Target, a DUF5666 domain-containing protein (possibly one domain of it): MTRHLLCLALLFGATASVQEQAQAVTTTQASIPGKGKYMGVIAKIDATKGVLGMKTKSGKPLMVKATAKTKVIIAGKPAKFSDLAVGDKIVVKGKLDKKKKVVIAALIASK

Starting binder, a 64-residue minibinder: MEEQRRRRLRRLLQQQQDQLMDRYEQLVEQGGAAAAAAQAVFDQLMQQMEQNEELNQRLLDEDA

A model of the two together, with the target as the first chain:
């Protein structure tokens, strides 16, 4: 056992609070152009334009636009946008354009 | 301070949904027998999203 006494004063308890605040500042990604998840039942679909409208459980309409990068998964298998049908319950992962209320889909999944 | 706790709660709920979605995508990529497991995870995701929608509605009403 070394008897080297380091006069490190650990009496400053306030440093813990400062560390927590600094961590909160460095992790500010609240405005990540992140993808939300949306669930609803398809009420209308236009496979030619790659656009569908769905209604959430509360009945709120939400438009979804698929792009060339959008993955469609049905029954746990890759599928095409044209395989989706009105009445399908889906989950959409995508970026919401709040001004137009259109989700630009990265993923559309159905049972 | 209270707003920060609510923001943290939303992030935790988002993180849970992201974990379920990531797990779903992994199982779909595996394919084969994993497709049945993917569907089970998808059901869990939908169930959790329904519960979180109820919570989100309450939080939106408070922000009004």
């Amino acid at each position: 056992m070394t008897r080297h006494l380091l006069c490190l004063a650990l009496l400053f308890g306030a440093t813990a609070s400062v560390q927590e605040q600094a961590q909160a500042v460095t992790t500010t990604q609240a405005s990540i152009p992140g993808k939300g998840k949306y669930m609803g039942v398809i009420a209308k679909i236009d496979a030619t334009k790659g656009v569908l409208g769905m209604k959430t459980k509360s009945g709120k309409p939400l438009m979804v636009k698929a792009t060339a990068k959008t993955k469609v998964i049905i029954a746990g298998k890759p599928a095409k946008f044209s395989d989706l049908a009105v009445g399908d319950k889906i989950v959409v992962k995508g970026k919401l354009d709040k001004k137009k209320k259109v989700v630009i889909a990265a993923l559309i999944a159905s049972k | 301070m209270e707003e920060q706790r609510r923001r943290r709660l939303r992030r935790l709920l988002q993180q849970q949904q992201d974990q379920l979605m990531d797990r779903y995508e992994q199982l779909v990529e595996q394919g084969g027998a994993a497709a049945a497991a993917a569907q089970a995870v998808f059901d869990q995701l939908m169930q959790q999203m329904e519960q979180n929608e109820e919570l989100n509605q309450r939080l939106l009403d408070e922000d009004a």

The site lay on target strands carrying hydrophobic residues (Met39, Ile73, Val91, Leu107, Ala109) and lysines (Lys37, Lys89, Lys93), beside a loop from Ala75 to Pro78. Two binder helices covered it. Met21, Tyr24 and Val28 on the first and Phe42, Met46 and Met49 on the second supplied much of the packing, while Asp18, Glu25 and Asp43 formed salt bridges. All structures and outcomes here came from a structural model and, however plausible, were not verified by experiment.

Each candidate carried mutations to the incumbent, the best binder up to that point. The first combined Glu25→Phe and Gln39→Met, and predicted binding was much weaker. Glu25 had paired with target Lys93 and touched Leu107, while Gln39 had rested on target Ala75. The model could not place this candidate reliably, so its new contacts were unknown. Phenylalanine cannot form a salt bridge, which was one possible cause. The starting design stayed.

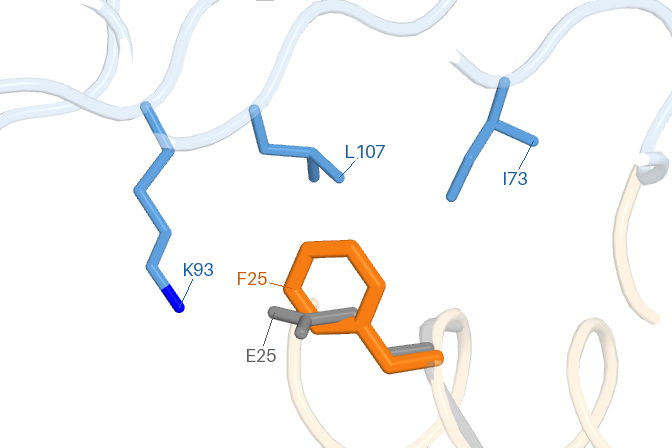
Glu25→Phe near target Ile73, Lys93 and Leu107, with the old side chain gray, the new one orange and target residues blue. Each close-up shows one of several predicted models, with close polar atoms joined by dashes; some don't hold up in repeat predictions, and the text doesn't count them.

Asp22→Asn with Gln39→Arg gave a better predicted binder, which became the incumbent. Position 22 had no steady contact in either form. Arg39 still lay against target Ala75 and added a hydrogen bond to its backbone, something a long donor side chain does well. The pose shifted, bringing binder Val28 onto target Pro78. Arginine seemed the likelier contributor, though it was not tested alone.

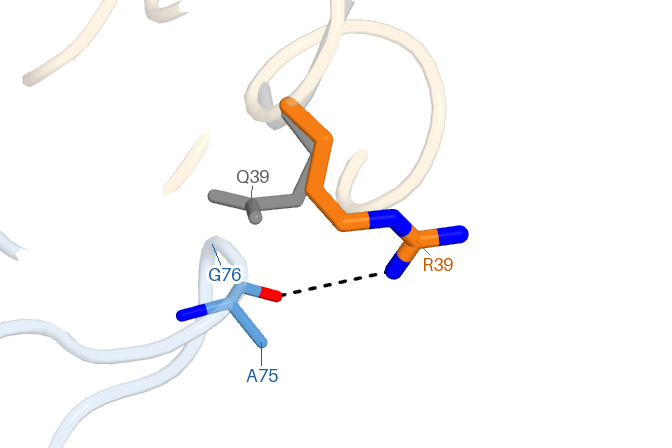
Gln39→Arg beside target Ala75 and Gly76.

Together, Asp18→Ser and Met49→Gly were expected to hurt badly, and both were dropped. Asp18 had paired with target Lys37, and Met49 had covered target Lys37, Tyr38, Met39 and Val91. No dependable pose emerged. Serine removed the charge, while glycine removed the side chain altogether and tends to loosen a helix.

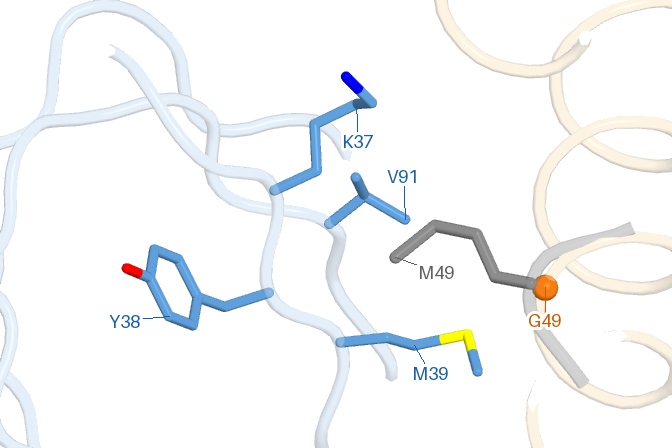
Met49→Gly with target Lys37, Tyr38, Met39 and Val91.

With Phe42→Val and Glu50→Lys, the binder was far less likely to bind, by the model, and the incumbent stood. Phe42 had spanned target Val91, Ala109, Ser110 and Lys111. Glu50 had touched target Met39 and formed a salt bridge with Lys89. The new pose was uncertain, but valine may have been too short, and lysine would have faced a like charge.

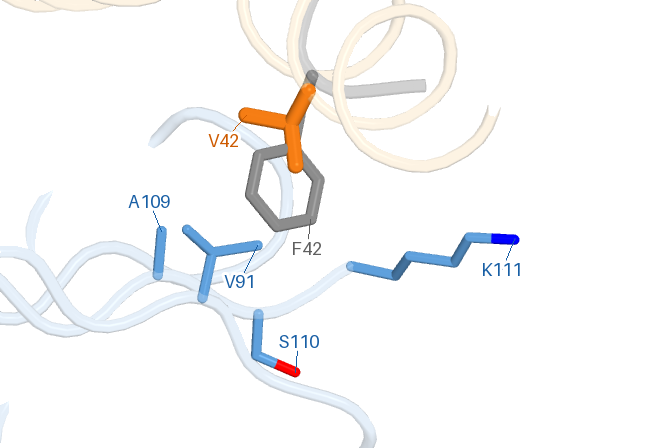
Phe42→Val with target Val91, Ala109, Ser110 and Lys111.

The set Asp18→Ser, Tyr24→Glu, Glu29→Ile and Met46→Thr was predicted to destabilize the complex severely and was discarded. Besides giving up the bridge to target Lys37, it put a charge where Tyr24 had covered target Ile73 and Ala109, and shortened Met46, which had reached target Met39, Lys89 and Lys111. Glu29 had made no steady contact. With no settled pose, these liabilities could not be separated.

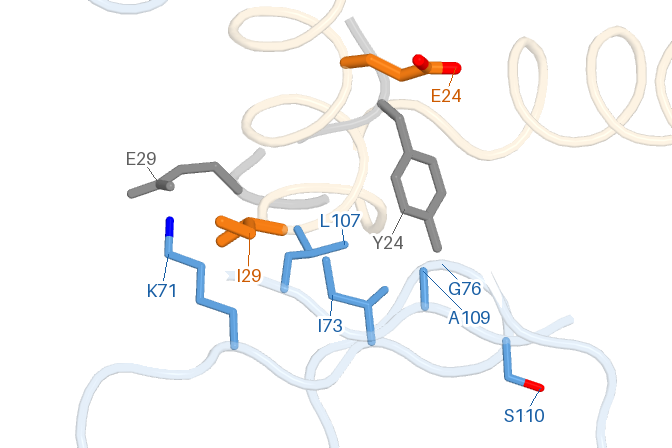
Tyr24→Glu and Glu29→Ile, with target Ile73, Gly76, Leu107 and Ala109.

Gln26→Glu, Ala38→Leu, Phe42→Tyr and Asp43→Met made a much poorer predicted binder, which had no reliable placement and was not kept. Gln26 had been clear of the interface, and Ala38 and Asp43 had only grazed target Gly76 and Lys111, respectively. Leucine may have crowded the loop, or tyrosine may have buried a hydroxyl near target Val91 without a partner.

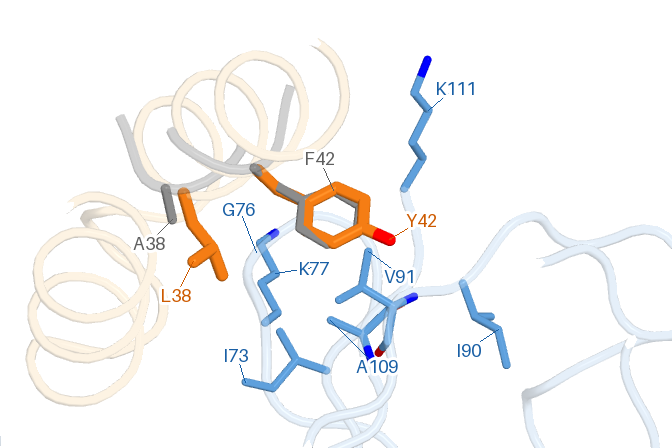
Phe42→Tyr and Ala38→Leu, with target Ile73, Gly76, Val91 and Ala109.

Gln16→Arg with Phe42→Met left predicted binding about the same, so the incumbent remained. Position 16 stayed off the target. Of the phenylalanine's partners, Met42 kept only target Val91, but the pose shifted and binder Met46 picked up target Ile90 and Val91. That neighboring packing may have compensated.

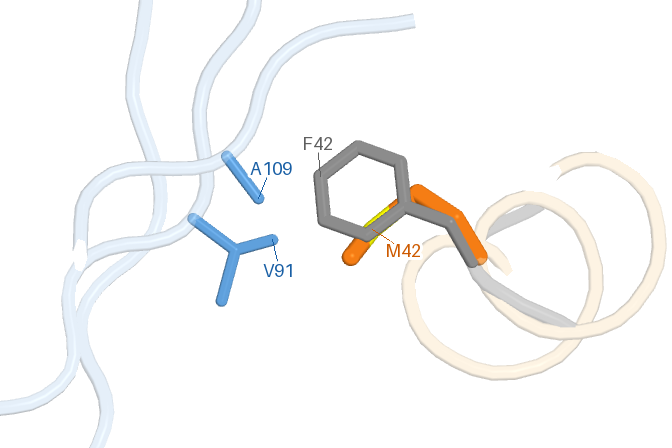
Phe42→Met beside target Val91 and Ala109.

Next came Val28→Ile, Ala35→Val, Phe42→Tyr and Leu45→Arg, which were expected to hurt greatly and were rejected. Val28 had fitted against target Ile73, Gly76 and Pro78, Ala35 had touched target Lys77, and Leu45 had brushed target Val91. The model found no convincing pose. Tyr42 was again a suspect, as was a positive charge at position 45, near hydrophobic surface on a lysine-rich target.

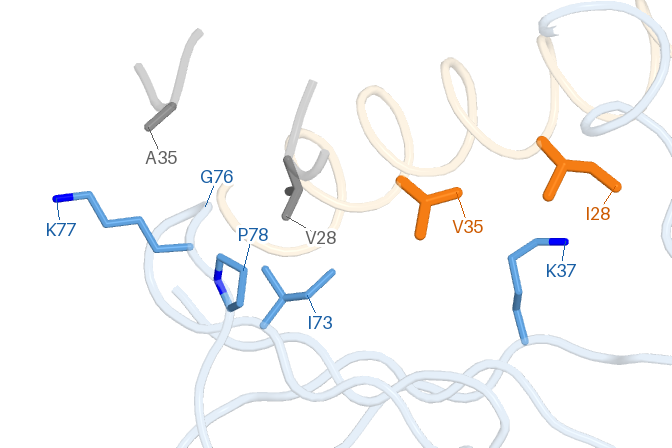
Val28→Ile and Ala35→Val, with target Ile73, Gly76, Lys77 and Pro78.

After Tyr24→Gln, Val28→Ala, Arg39→Ala and Glu50→Tyr, predicted binding was far weaker, and none was retained. The first three cut back side chains that had covered target Ile73, Ala109 and the Ala75 loop. The last removed the acid paired with target Lys89. These combined losses plausibly explained why the pose became uncertain.

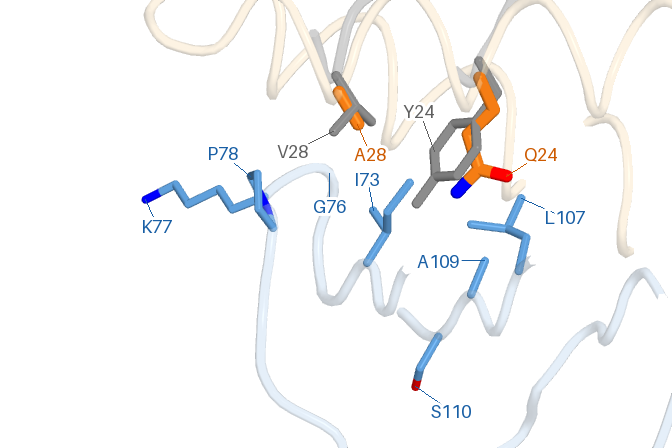
Val28→Ala and Tyr24→Gln, with target Ile73, Gly76, Pro78 and Ala109.

The candidate with Ala35→Val, Glu53→Ala and Gln57→Glu was more likely to bind, by the model, and took over as incumbent. In a shifted pose, Val35 kept the contact with target Lys77 and also reached Gly76, where the lack of a side chain leaves backbone open to packing. Binder position 53 lost a faint touch on target Lys57, and binder Glu57 had no steady partner. The added packing was a reasonable explanation, but was not isolated.

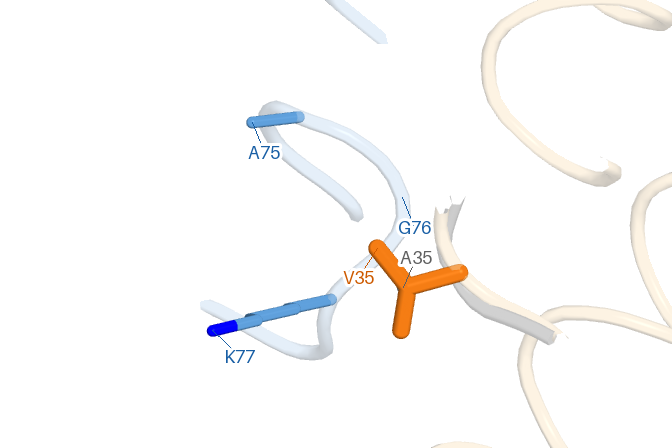
Ala35→Val beside target Ala75, Gly76 and Lys77.

Arg7→Leu, Asp18→Gln and Glu50→Gln were predicted to destabilize the complex sharply, leaving the incumbent in place. Arg7 had made no steady contact, whereas the two acids had paired with target Lys37 and Lys89. No trustworthy pose was found. Glutamine is polar but neutral, so the result suggested that charge itself mattered at one or both positions.

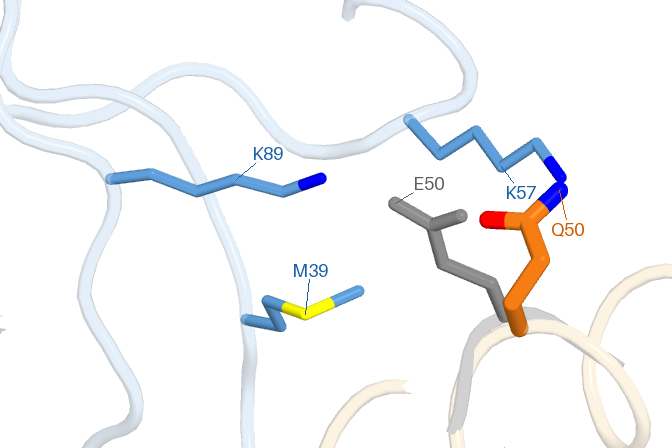
Glu50→Gln near target Met39, Lys57 and Lys89.

Arg39→Trp with Met46→Ile was a far poorer predicted binder and was set aside without a clear pose. Arg39 had lain on target Ala75, and Met46 across target Met39, Lys89 and Lys111. Tryptophan may have been too bulky for the loop. Isoleucine, like the earlier threonine, branches near the backbone and may have lacked methionine's flexible reach.

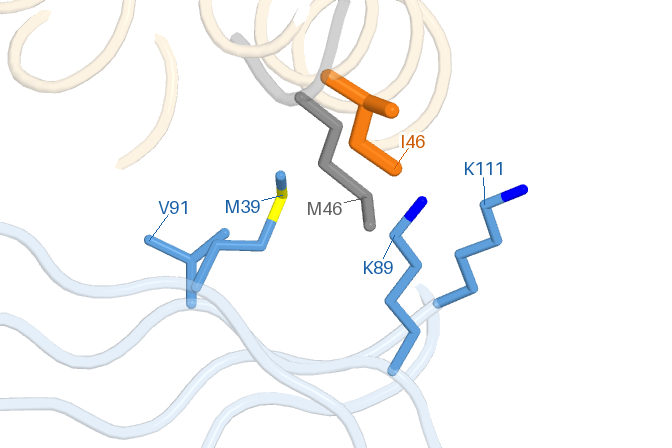
Met46→Ile with target Met39, Lys89, Val91 and Lys111.

Leu12→Tyr, Asp43→Glu and Leu45→Arg made binding much less likely, by the model, and were not adopted. Leu12 had been off the interface, and Asp43 and Leu45 had only skimmed target Lys111 and Val91, respectively. Such light contacts explained little, and the new pose was unresolved. Arg45 had now appeared in both this setback and an earlier one, though never alone.

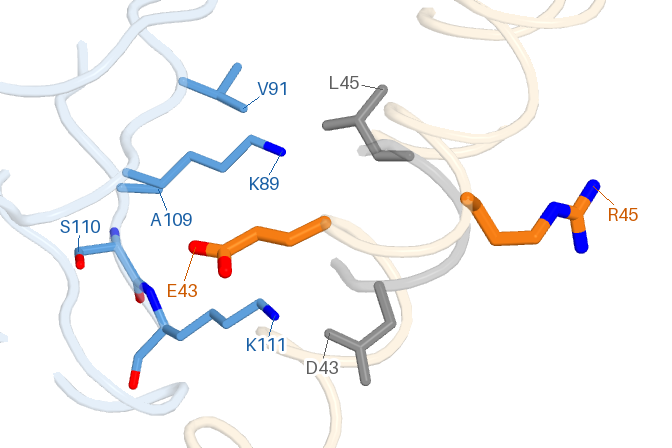
Asp43→Glu and Leu45→Arg, with target Lys89, Val91 and Lys111.

Gln48→Tyr and Leu60→Ile were expected to help, and both passed into the incumbent. Neither original residue had held a steady contact, nor did Tyr48, but Ile60 packed against target Tyr38. Binder Glu57 also gained packing and a hydrogen bond with target Thr56, and binder Tyr24 reached target Gly76. The benefit may have come from seating the far end of the second helix.

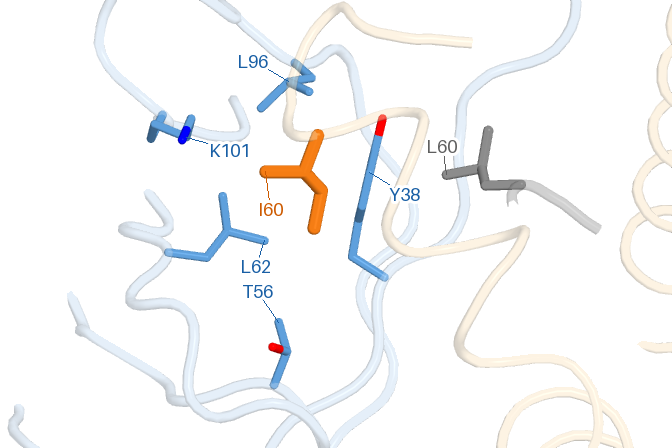
Leu60→Ile with target Tyr38, Thr56 and Leu62.

With Val35→Ile and Glu50→Lys, predicted binding was drastically weaker, and the incumbent held. Val35 had sat on target Gly76 and Lys77. Glu50 had touched target Met39, bridged to Lys89 and shared a backbone hydrogen bond with Lys57. The candidate could not be placed with confidence, and repulsion between Lys50 and those lysines was the more obvious explanation.

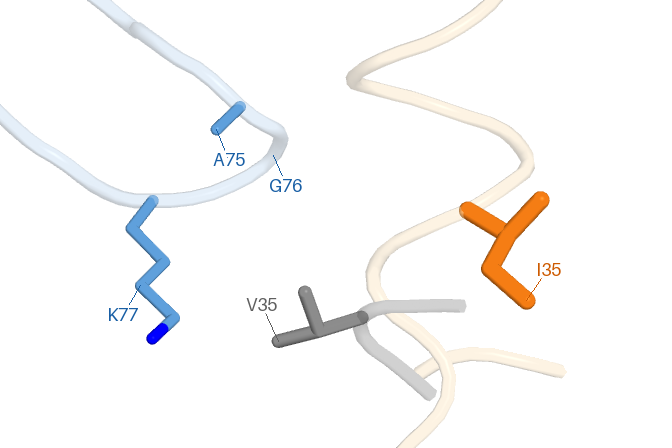
Val35→Ile beside target Ala75, Gly76 and Lys77.

Leu13→Val, Gln26→Arg, Gln51→Glu and Glu54→Asp were predicted to stabilize the complex, making this the new incumbent. None of these positions steadily touched the target before or after. Binder Tyr24 even lost target Gly76, and binder Val28 lost target Pro78. The contacts did not account for the improvement.

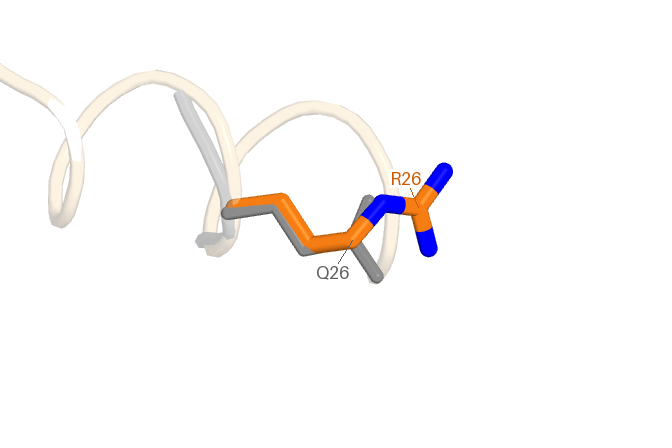
Gln26→Arg, with no target residue close enough to be drawn.

Gln4→Ala with Arg58→Glu made no appreciable difference to predicted binding and was not carried forward. Both positions stayed away from the target. Binder Glu50 gained a backbone hydrogen bond with target Lys57, without evident benefit.

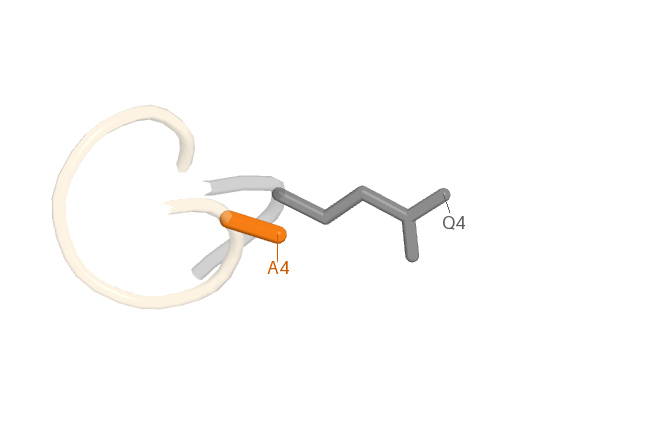
Gln4→Ala, with no target residue near enough to show.

The combination Val35→Ile, Arg39→Gln, Phe42→Leu and Ile60→Leu gave an equally good predicted binder, or nearly so, and the incumbent was kept. Ile35 retained target Gly76 and Lys77, Gln39 retained target Ala75, and Leu60 retained target Tyr38 and Leu62. Leu42 lost target Val91, which binder Met21 and Met46 took up, with Met46 also reaching target Ile90. Tolerance of Ile35 here pointed further toward Lys50 as the earlier problem. Arg39 and Ile60 also appeared dispensable in this setting.

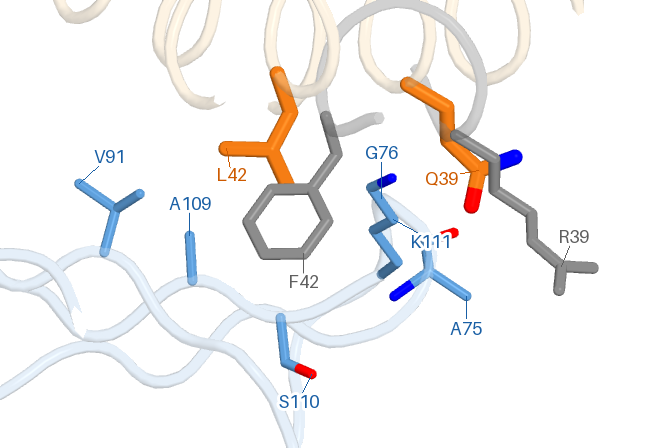
Phe42→Leu and Arg39→Gln, with target Ala75, Val91, Ala109 and Lys111.

Leu12→Arg with Phe42→Leu was expected neither to help nor to hurt, and did not replace the incumbent. Position 12 remained off the interface. This time Leu42 kept all of the phenylalanine's partners, and binder Met46 again added target Ile90 and Val91. An aromatic ring therefore seemed unnecessary at position 42.

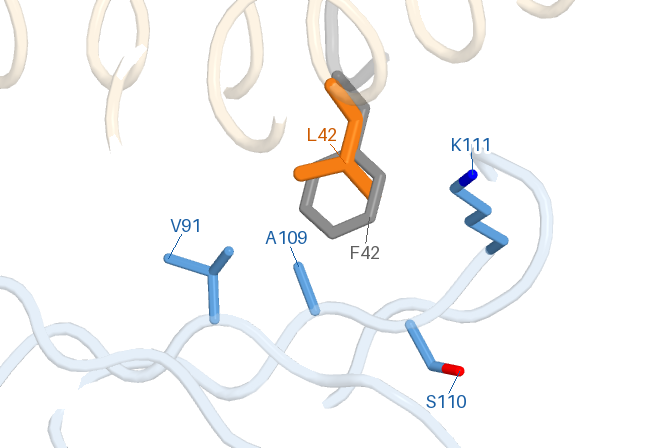
Phe42→Leu with target Val91, Ala109, Ser110 and Lys111.

The best design was the incumbent completed by Leu13→Val, Gln26→Arg, Gln51→Glu and Glu54→Asp. It was a far better predicted binder than the start, with a confidently modelled interface.

Final binder: MEEQRRRRLRRLVQQQQDQLMNRYERLVEQGGAAVAAARAVFDQLMQYMEENADLNERLIDEDA

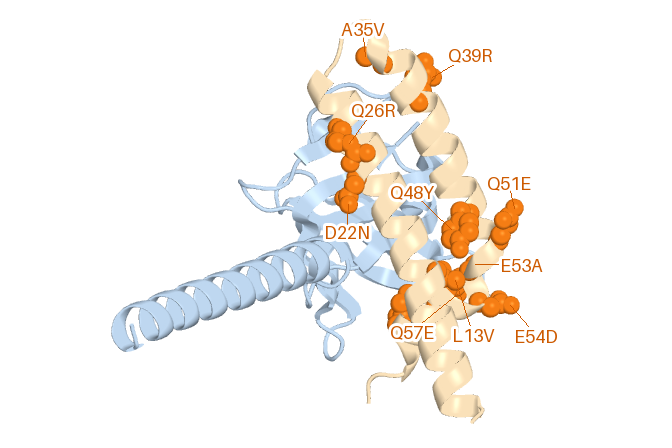
The final complex, with the target pale blue, the binder pale orange and side chains that differ from the start as orange spheres.

Overall, the predictions favored hydrophobic packing surrounded by acids, although mutations always came in groups, so assignments to single positions remained inferences. Binder Met21, Tyr24 and Val28 covered target Leu107, Ala109 and Ile73, while binder Met46 and Met49 gave long, flexible cover around target Met39. Position 42 suited phenylalanine, leucine or methionine. Against the target's Ala75 loop, valine or isoleucine fitted at binder position 35, and arginine or glutamine at 39. Isoleucine or leucine at binder position 60 reached target Tyr38 and Leu62.

Around that core, the favored design paired binder Asp18 with target Lys37, Glu25 with Lys93, Asp43 with Lys111, Glu50 with Lys57 and Lys89, and Asp61 with Lys60. Binder Glu57 hydrogen-bonded to target Thr56 through Ser58. The predictions argued most consistently against removing the negative charge at binder positions 18 and 50. They also cautioned against valine or tyrosine at 42, arginine at 45, branched replacements for Met46, and trimming Tyr24 or Met49.